The target was a DUF3343 domain-containing protein from a Clostridiales bacterium, or possibly one domain of it, and the binder was a 126-residue nanobody.

Target sequence: MSQVLYTFSSSHTAMEAELLCEEMGHPCRLIPLPSMISAGCGLALLCPAASRGAVAGLLRQHQLETEGLYAGAGKVWEEMRDDLP

Starting nanobody sequence: QVQLQESGGGLVQAGGSLRLSCAASGSTSNIRIMGWYRQAPGKEREFVAGILTSGDANYADSVKGRFTISRDNAKNTVYLQMNSLKPEDTAVYYCAVRLSGSRRGPLKNAGAYDYWGQGTQVTVSS

Co-folded model of the target and the binder:
Amino acid sequence: MSQVLYTFSSSHTAMEAELLCEEMGHPCRLIPLPSMISAGCGLALLCPAASRGAVAGLLRQHQLETEGLYAGAGKVWEEMRDDLP
Amino acid sequence: QVQLQESGGGLVQAGGSLRLSCAASGSTSNIRIMGWYRQAPGKEREFVAGILTSGDANYADSVKGRFTISRDNAKNTVYLQMNSLKPEDTAVYYCAVRLSGSRRGPLKNAGAYDYWGQGTQVTVSS
């Protein structure tokens, strides 16, 4: 099962996104922002690919703006520009 | 610090409707989640529905399409509209709340709630 990764402008927004997803029953978790995506420190939200539509809708409804969406597993991530809110 | 008062329970014929209410009082400024659970005789307490401050709601599969949860944030009150009632819905219904920052976990986890009401009996006759 593949995964998706949401990135955010701040770690605060990422933490809010994780809390909301957890409350609504989506099995998402924070991970360190992968270095291939950004040289800086930060957090990203890792979600099962199957949850992507529901999570995207939830984040948009709560105005939790994402900066990027990536598909992949483990160390390899590919940007999914068509799915950005 | 939070007191919960349920109302609206009673006896109703199968196919009927009831509307439960639960008002929270006391230290209510940071209520994040309000929810409903129920417990039938000889069974464990089970999740019915939960709702965030934002209005996002989740339901147990057994009640989807028949029950609607709503809340009035200004009154710190949660409602459960129960339609198309079945004898299997007979139970004591409990109101529960989670405060912001107090606990983690999905709406559906009973361990995620800080305060519980005393319950109101709902009896559905065939």
């Amino acid at each position: 099962m593949s995964q998706v990764l949401y990135t955010f402008s701040s770690s605060h927004t990422a933490m809010e996104a994780e809390l909301l997803c957890e409350e609504m029953g989506h099995p998402c978790r924070l991970i360190p922002l992968p270095s291939m995506i950004s040289a800086g420190c930060g957090l990203a939200l890792l979600c099962p690919a199957a949850s992507r539509g529901a999570v995207a809708g939830l984040l948009r409804q709560h105005q939790l703006e994402t900066e990027g969406l990536y598909a992949g597993a483990g160390k390899v991530w590919e940007e999914m520009r068509d799915d950005l809110p | 610090q939070v007191q919960l008062q349920e109302s609206g329970g009673g006896l109703v014929q199968a196919g009927g409707s009831l509307r439960l209410s639960c008002a929270a009082s006391g230290s209510t400024s940071n209520i994040r989640i309000m929810g409903w659970y129920r417990q039938a005789p000889g069974k464990e307490r089970e999740f019915v529905a939960g709702i965030l401050t934002s209005g996002d709601a989740n339901y147990a599969d057994s009640v989807k399409g028949r029950f609607t949860i709503s809340r009035d944030n200004a009154k710190n009150t949660v409602y459960l509209q129960m339609n198309s009632l079945k004898p299997e819905d007979t139970a004591v219904y409990y109101c529960a709340v989670r405060l912001s920052g107090s606990r983690r976990g999905p709406l559906k986890n009973a361990g995620a709630y800080d305060y519980w009401g005393q319950g109101t009996q709902v009896t559905v006759s065939s």

The site lay on the target's helices, combining an acidic stretch (Glu16, Glu18, Glu22, Glu23) with nonpolar residues (Leu19, Leu20, Met24, Leu58) and the polar pair Gln61 and His62. All structures and binding outcomes described here were computed, and none was measured. Residues are numbered sequentially along each chain, without an antibody numbering scheme. Mutations were always in the nanobody, and each candidate was compared with the parent sequence, the best design up to that point.

The first candidate combined Thr53Arg in CDR2 with Leu107Pro in CDR3. Thr53 had no stable target contact, whereas Leu107 formed a main-chain hydrogen bond with the backbone of target Glu23. The predicted effect was strongly negative, and no reliable pose emerged. Proline lacks an amide hydrogen and restricts the backbone, so it may have disrupted that bond, although the mutations were not separated here.

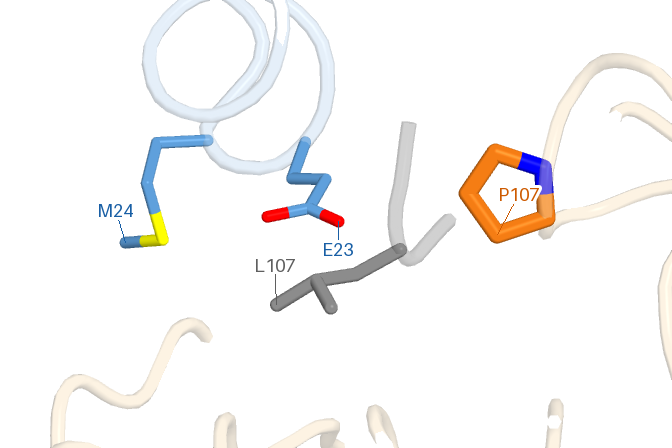
Leu107Pro is overlaid on the parent pose near target Glu23 and Met24, with the old side chain gray, the new one orange and target residues blue. In every panel, a dashed line is a polar contact in that particular model; the text follows the consensus of the predictions, so the two can differ.

Gly105Thr changed a CDR3 glycine whose backbone hydrogen-bonded to target Glu22. This candidate was a much poorer predicted binder and could not be placed with confidence. The loop may need the small size or conformational freedom of glycine to lie against the helix.

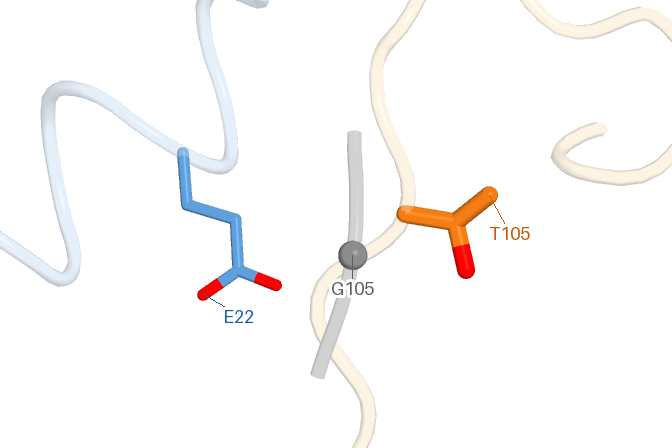
Gly105Thr is shown with target Glu22.

Leu52Arg and Leu107Phe were introduced together. Leu52, in CDR2, rested against target Glu23 and Met24, while Leu107 made the backbone bond to Glu23. The pair was predicted to impair binding severely, leaving no dependable pose. Either a charge at a nonpolar contact or a bulky ring in CDR3 could have been responsible.

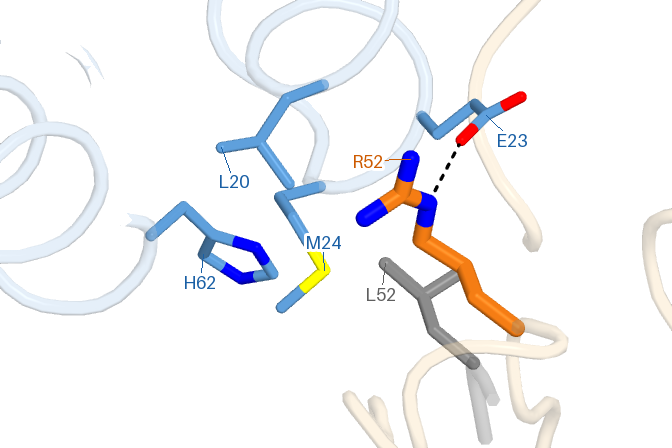
Leu52Arg is shown with target Leu20, Glu23, Met24 and His62.

Lys108Arg altered a CDR3 residue with no persistent target contact. Predicted binding was essentially unchanged, and the parent sequence was kept. Arg108 also stayed clear of the target, as might be expected of a swap that conserved charge. Elsewhere, nanobody Asp56 gained packing against target His62, to no evident benefit.

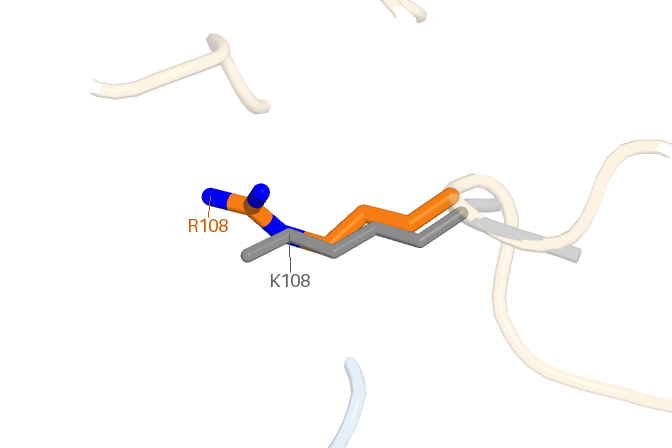
Lys108Arg is shown with no target residue close enough to draw.

Gly105Asn with Leu107Phe changed the CDR3 residues whose backbones bonded to target Glu22 and Glu23, respectively. The result was a far poorer predicted binder without a credible pose. Loss of the glycine may have sufficed, as it had with threonine, so the part played by phenylalanine remained unclear.

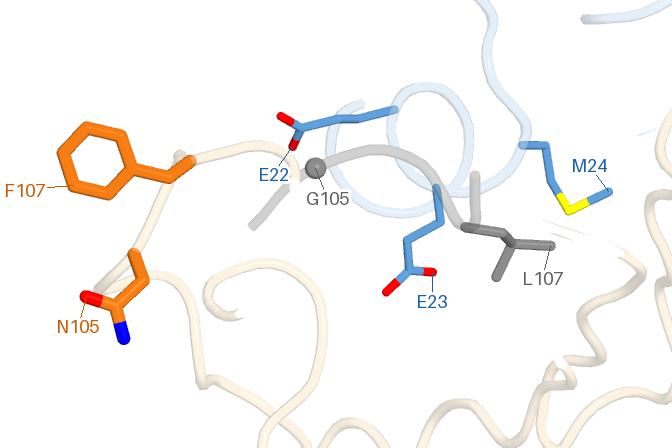
Gly105Asn and Leu107Phe are overlaid on the parent pose beside target Glu22, Glu23 and Met24.

Ser54Thr added a methyl group to a CDR2 residue that only grazed target His62. The predicted effect was neutral, and the mutation was not retained. Thr54 and Asp56 now packed against His62, and nanobody Pro106 against target Gly25, but these additions were apparently too modest to matter.

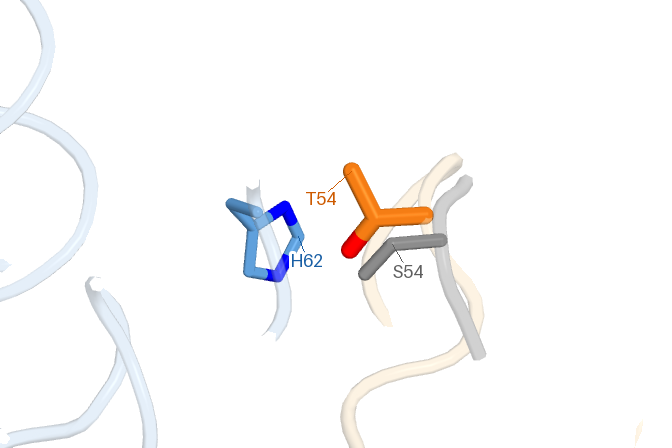
Ser54Thr is shown with target His62.

Leu52Lys replaced only the leucine lying against target Glu23 and Met24. It was predicted to impair binding greatly, and no trustworthy pose was found. A positive charge might seem suited to a neighboring glutamate, but this position probably depended on leucine's branched, nonpolar shape fitting against Met24 and the aliphatic part of Glu23.

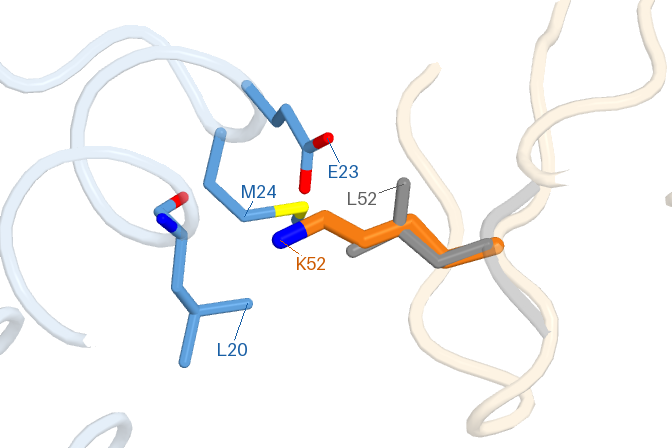
Leu52Lys is overlaid on the parent pose with target Leu20, Glu23 and Met24.

The next candidate paired Leu52Asn with Arg104Tyr. Leu52 supplied the packing just described, while Arg104, in CDR3, formed salt bridges with target Glu18 and Glu22 and lay against Leu19 and Glu22. The predicted effect was sharply negative, with the pose unresolved. Asparagine is shorter and more polar than leucine, and tyrosine cannot form a salt bridge, so either loss may have contributed.

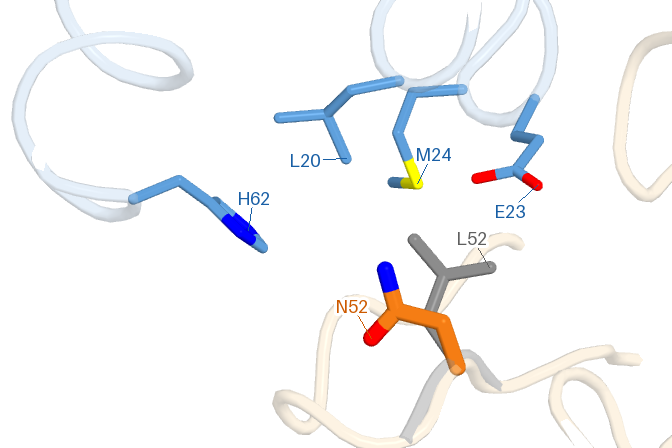
Leu52Asn is overlaid on the parent pose with target Leu20, Glu23, Met24 and His62.

Ala57Ser modified a CDR2 residue in marginal contact with target Met24. The candidate was neither a better nor a poorer predicted binder, and the parent sequence stood. Ser57 likewise only brushed Met24, suggesting that the hydroxyl had little to engage.

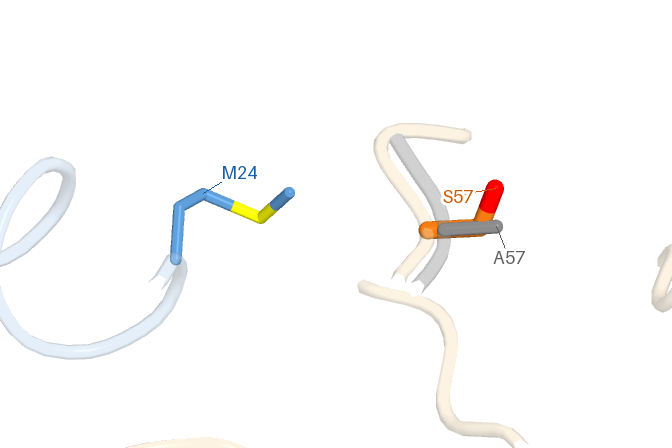
Ala57Ser is shown with target Met24.

Ser54Leu and Asn58Ser were combined in CDR2. Ser54 scarcely reached target His62, and Asn58 hydrogen-bonded to the backbone of target Met24. The predicted effect was positive, and this candidate became the parent sequence. Leu54 packed against His62 and bonded through its backbone to target Gln61, while Ser58 kept only a faint contact with Met24. Nanobody Arg32 gained packing against target Leu19, as did Asp56 against target Leu58, although Arg104 lost its salt bridge to Glu18. The larger nonpolar side chain may have seated CDR2 more snugly, but this comparison could not apportion the credit.

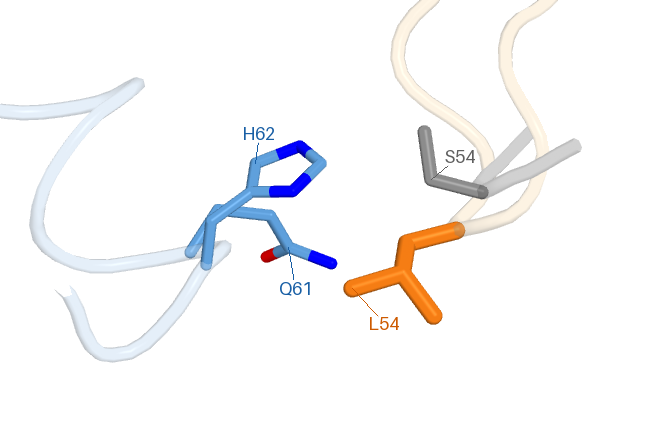
Ser54Leu is shown with target Gln61 and His62.

Leu52Ala with Arg104Glu changed the leucine against target Glu23 and Met24 and the arginine that lay along Leu19 and paired with Glu22. Together they were predicted to impair binding heavily, and the complex could not be reliably modelled. Alanine would remove most of the packing surface, and glutamate would bring a negative charge to an acidic helix, making both plausible causes.

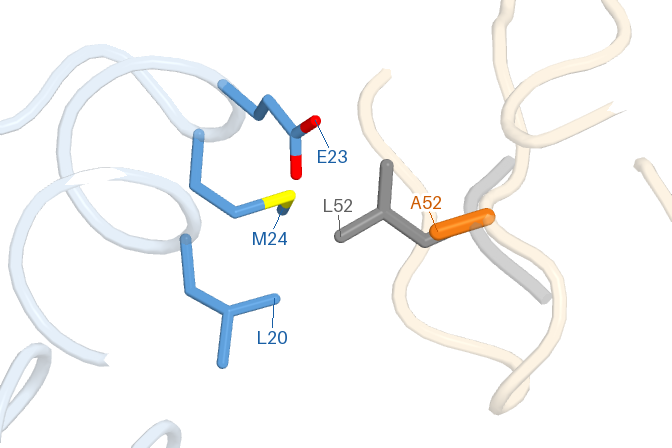
Leu52Ala is overlaid on the parent pose with target Leu20, Glu23 and Met24.

Ser100Asp placed a negative charge at a CDR3 position that made no lasting target contact. Predicted binding stayed about level, so the mutation was set aside. Asp100 did not engage the target either, and was presumably too far from the glutamates to be appreciably repelled.

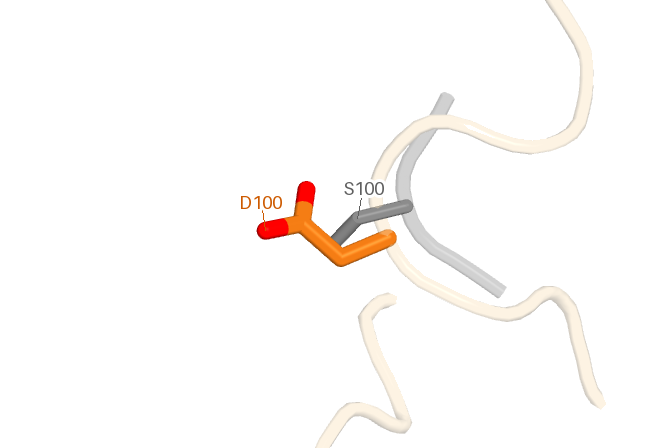
Ser100Asp is shown with no target residue within drawing range.

Thr53Arg was then tested alone, at a CDR2 position still without a stable target contact. This candidate was a better predicted binder and replaced the parent sequence. Arg53 made no steady contact either, so the contacts did not explain the gain, though longer-range attraction to the acidic site was possible. The result pointed to proline as the likelier problem in the first candidate, with the caveat that the background had since changed.

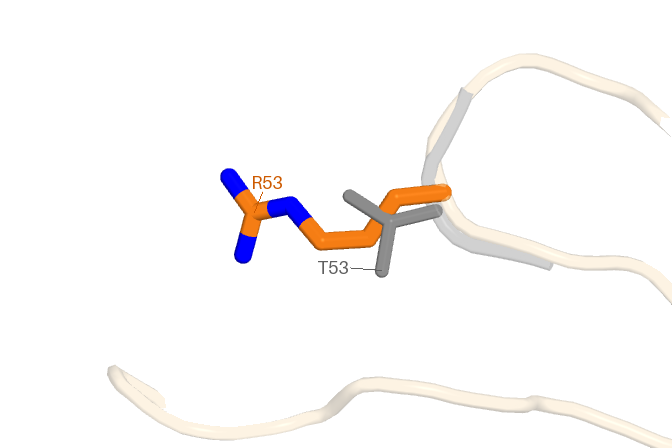
Thr53Arg is shown with no target residue near enough to appear.

Leu54Ser restored the original residue where leucine packed against target Gln61 and His62 and made a backbone hydrogen bond to Gln61. The predicted effect was strongly negative, and Leu54 was kept. Ser54 hydrogen-bonded to His62, but the leucine's contacts were gone and Asp56 no longer packed against target Leu58. This reversion isolated the value of Leu54 and suggested that a small polar side chain could not replace its nonpolar bulk, consistent with threonine's earlier lack of benefit.

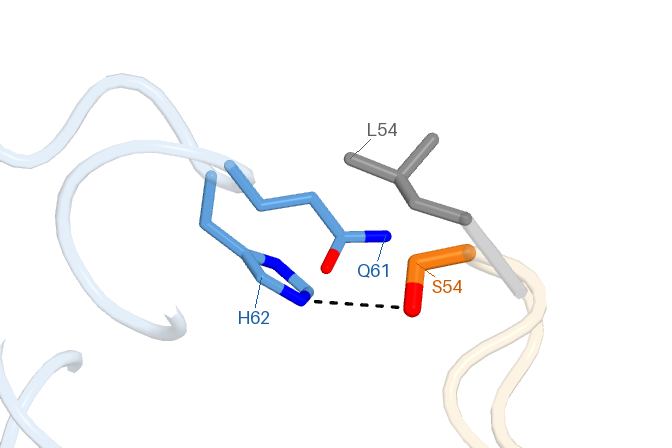
Leu54Ser is shown with target Gln61 and His62.

Arg98Asn and Leu107Met both affected CDR3 contacts with target Glu23, a salt bridge from Arg98 and the backbone bond from Leu107. The pair was predicted to improve binding and was carried into the parent sequence. Asn98 hardly contacted Glu23, while Met107 preserved the backbone bond. The salt bridge was thus dispensable in this setting, but no new contact accounted for the gain, and neither mutation could be credited alone.

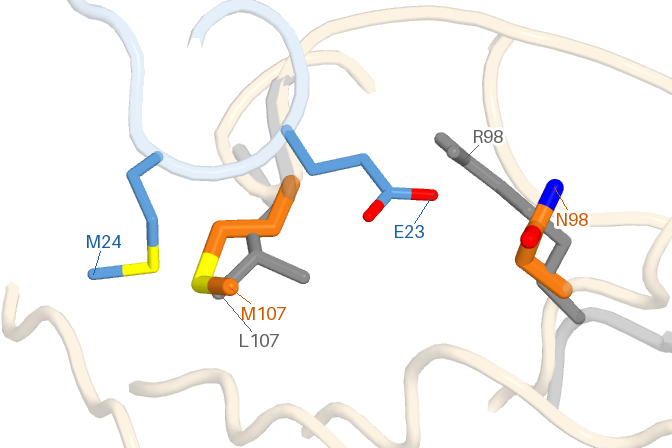
Arg98Asn and Leu107Met are shown with target Glu23 and Met24.

Ile33Asn changed a CDR1 residue that leaned on target Glu23. The predicted effect was negligible, and the parent sequence retained isoleucine. Asn33 hydrogen-bonded to Glu23, apparently trading nonpolar packing for a polar contact of similar worth.

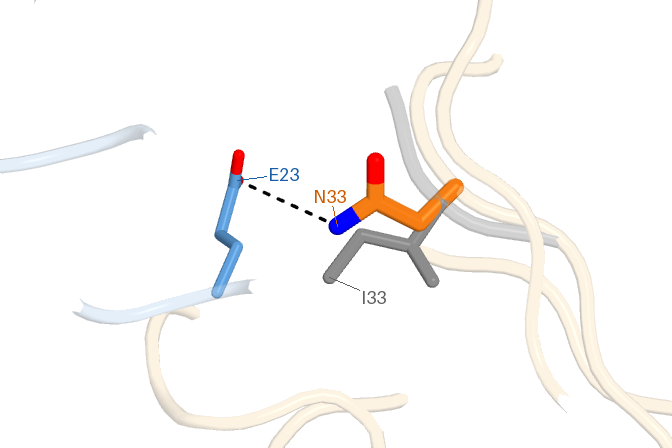
Ile33Asn is shown with target Glu23.

Asp56Lys was combined with Gly105Val. Asp56, in CDR2, packed against target Met24 and Leu58 and hydrogen-bonded to His62, while Gly105 now only skimmed Glu22 and Glu23. This was a much poorer predicted binder, with no convincing pose. Lysine would reverse the charge beside His62, but valine alone might have explained the result, given the earlier replacements of Gly105.

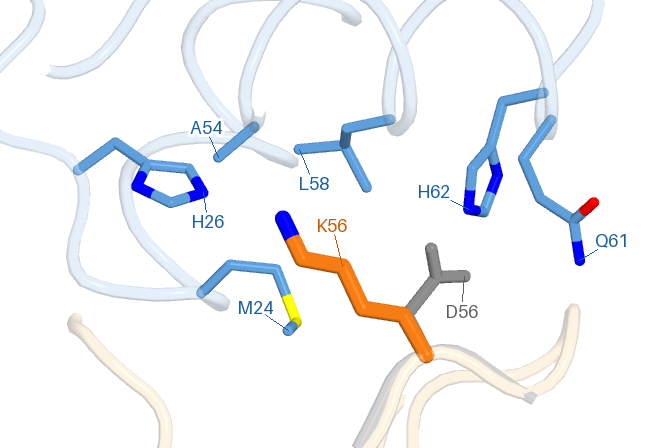
Asp56Lys is overlaid on the parent pose among target Met24, His26, Ala54, Leu58, Gln61 and His62.

Arg32Ser was paired with Asp56Phe. Arg32, in CDR1, formed salt bridges with target Glu16 and Glu23 and rested on Leu19, while Asp56 contacted Met24, Leu58 and His62. The predicted effect was severely negative, and the binding pose was uncertain. Serine could not sustain the salt bridges, nor phenylalanine the side-chain hydrogen bond to His62, but their separate costs were unknown.

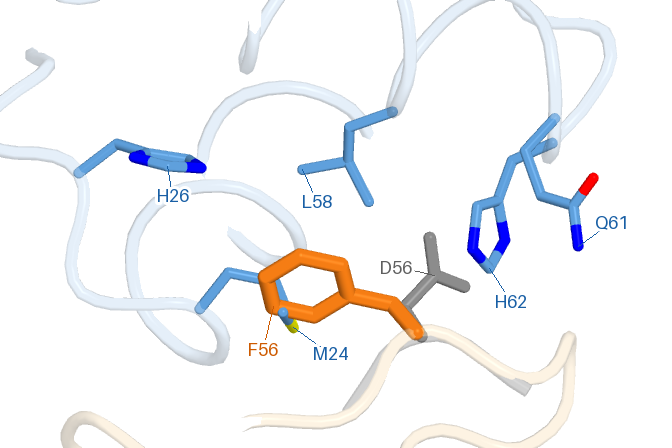
Asp56Phe is overlaid on the parent pose among target Met24, His26, Leu58, Gln61 and His62.

The best design overall carried Thr53Arg, Ser54Leu, Asn58Ser, Arg98Asn and Leu107Met. It was a far better predicted binder than the starting nanobody, and its interface was modelled with moderate confidence.

Final nanobody sequence: QVQLQESGGGLVQAGGSLRLSCAASGSTSNIRIMGWYRQAPGKEREFVAGILRLGDASYADSVKGRFTISRDNAKNTVYLQMNSLKPEDTAVYYCAVNLSGSRRGPMKNAGAYDYWGQGTQVTVSS

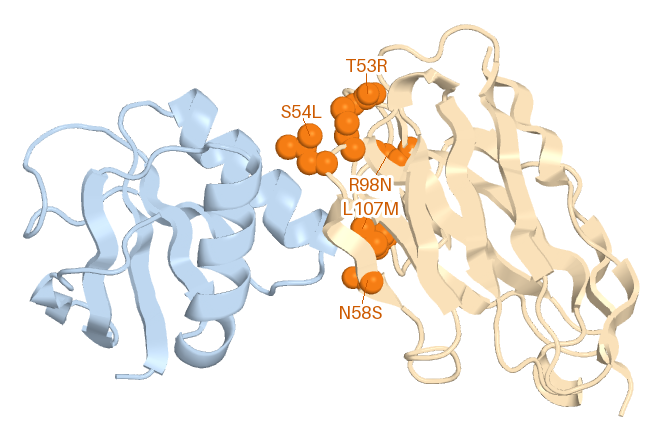
The whole final complex is shown with the target pale blue, the nanobody pale orange and side chains that differ from the start as orange spheres.

Taken together, the predictions favored nonpolar packing in CDR2, with nanobody Leu52 against target Glu23 and Met24, and Leu54 against Gln61 and His62. They also favored glycine at position 105, and a residue at 107, such as leucine or methionine, that preserved the backbone bond to Glu23. In the final model, Arg32 paired with target Glu16 and Glu23, Arg104 with Glu18 and Glu22, and both lay against Leu19, while Asp56 packed against Met24 and Leu58 and bonded to His62. Keeping these long basic side chains and the short acidic one appeared prudent, although they were only ever mutated alongside other positions. Arginine was preferred at 53 without a steady contact, and position 33 accepted either isoleucine or asparagine against Glu23.

The clearest changes to avoid, according to the predictions, were lysine at 52, serine at 54 and threonine at 105. Paired mutations also cautioned against other charged, polar or small residues at 52, other replacements of Gly105 and, less certainly, proline or phenylalanine at 107.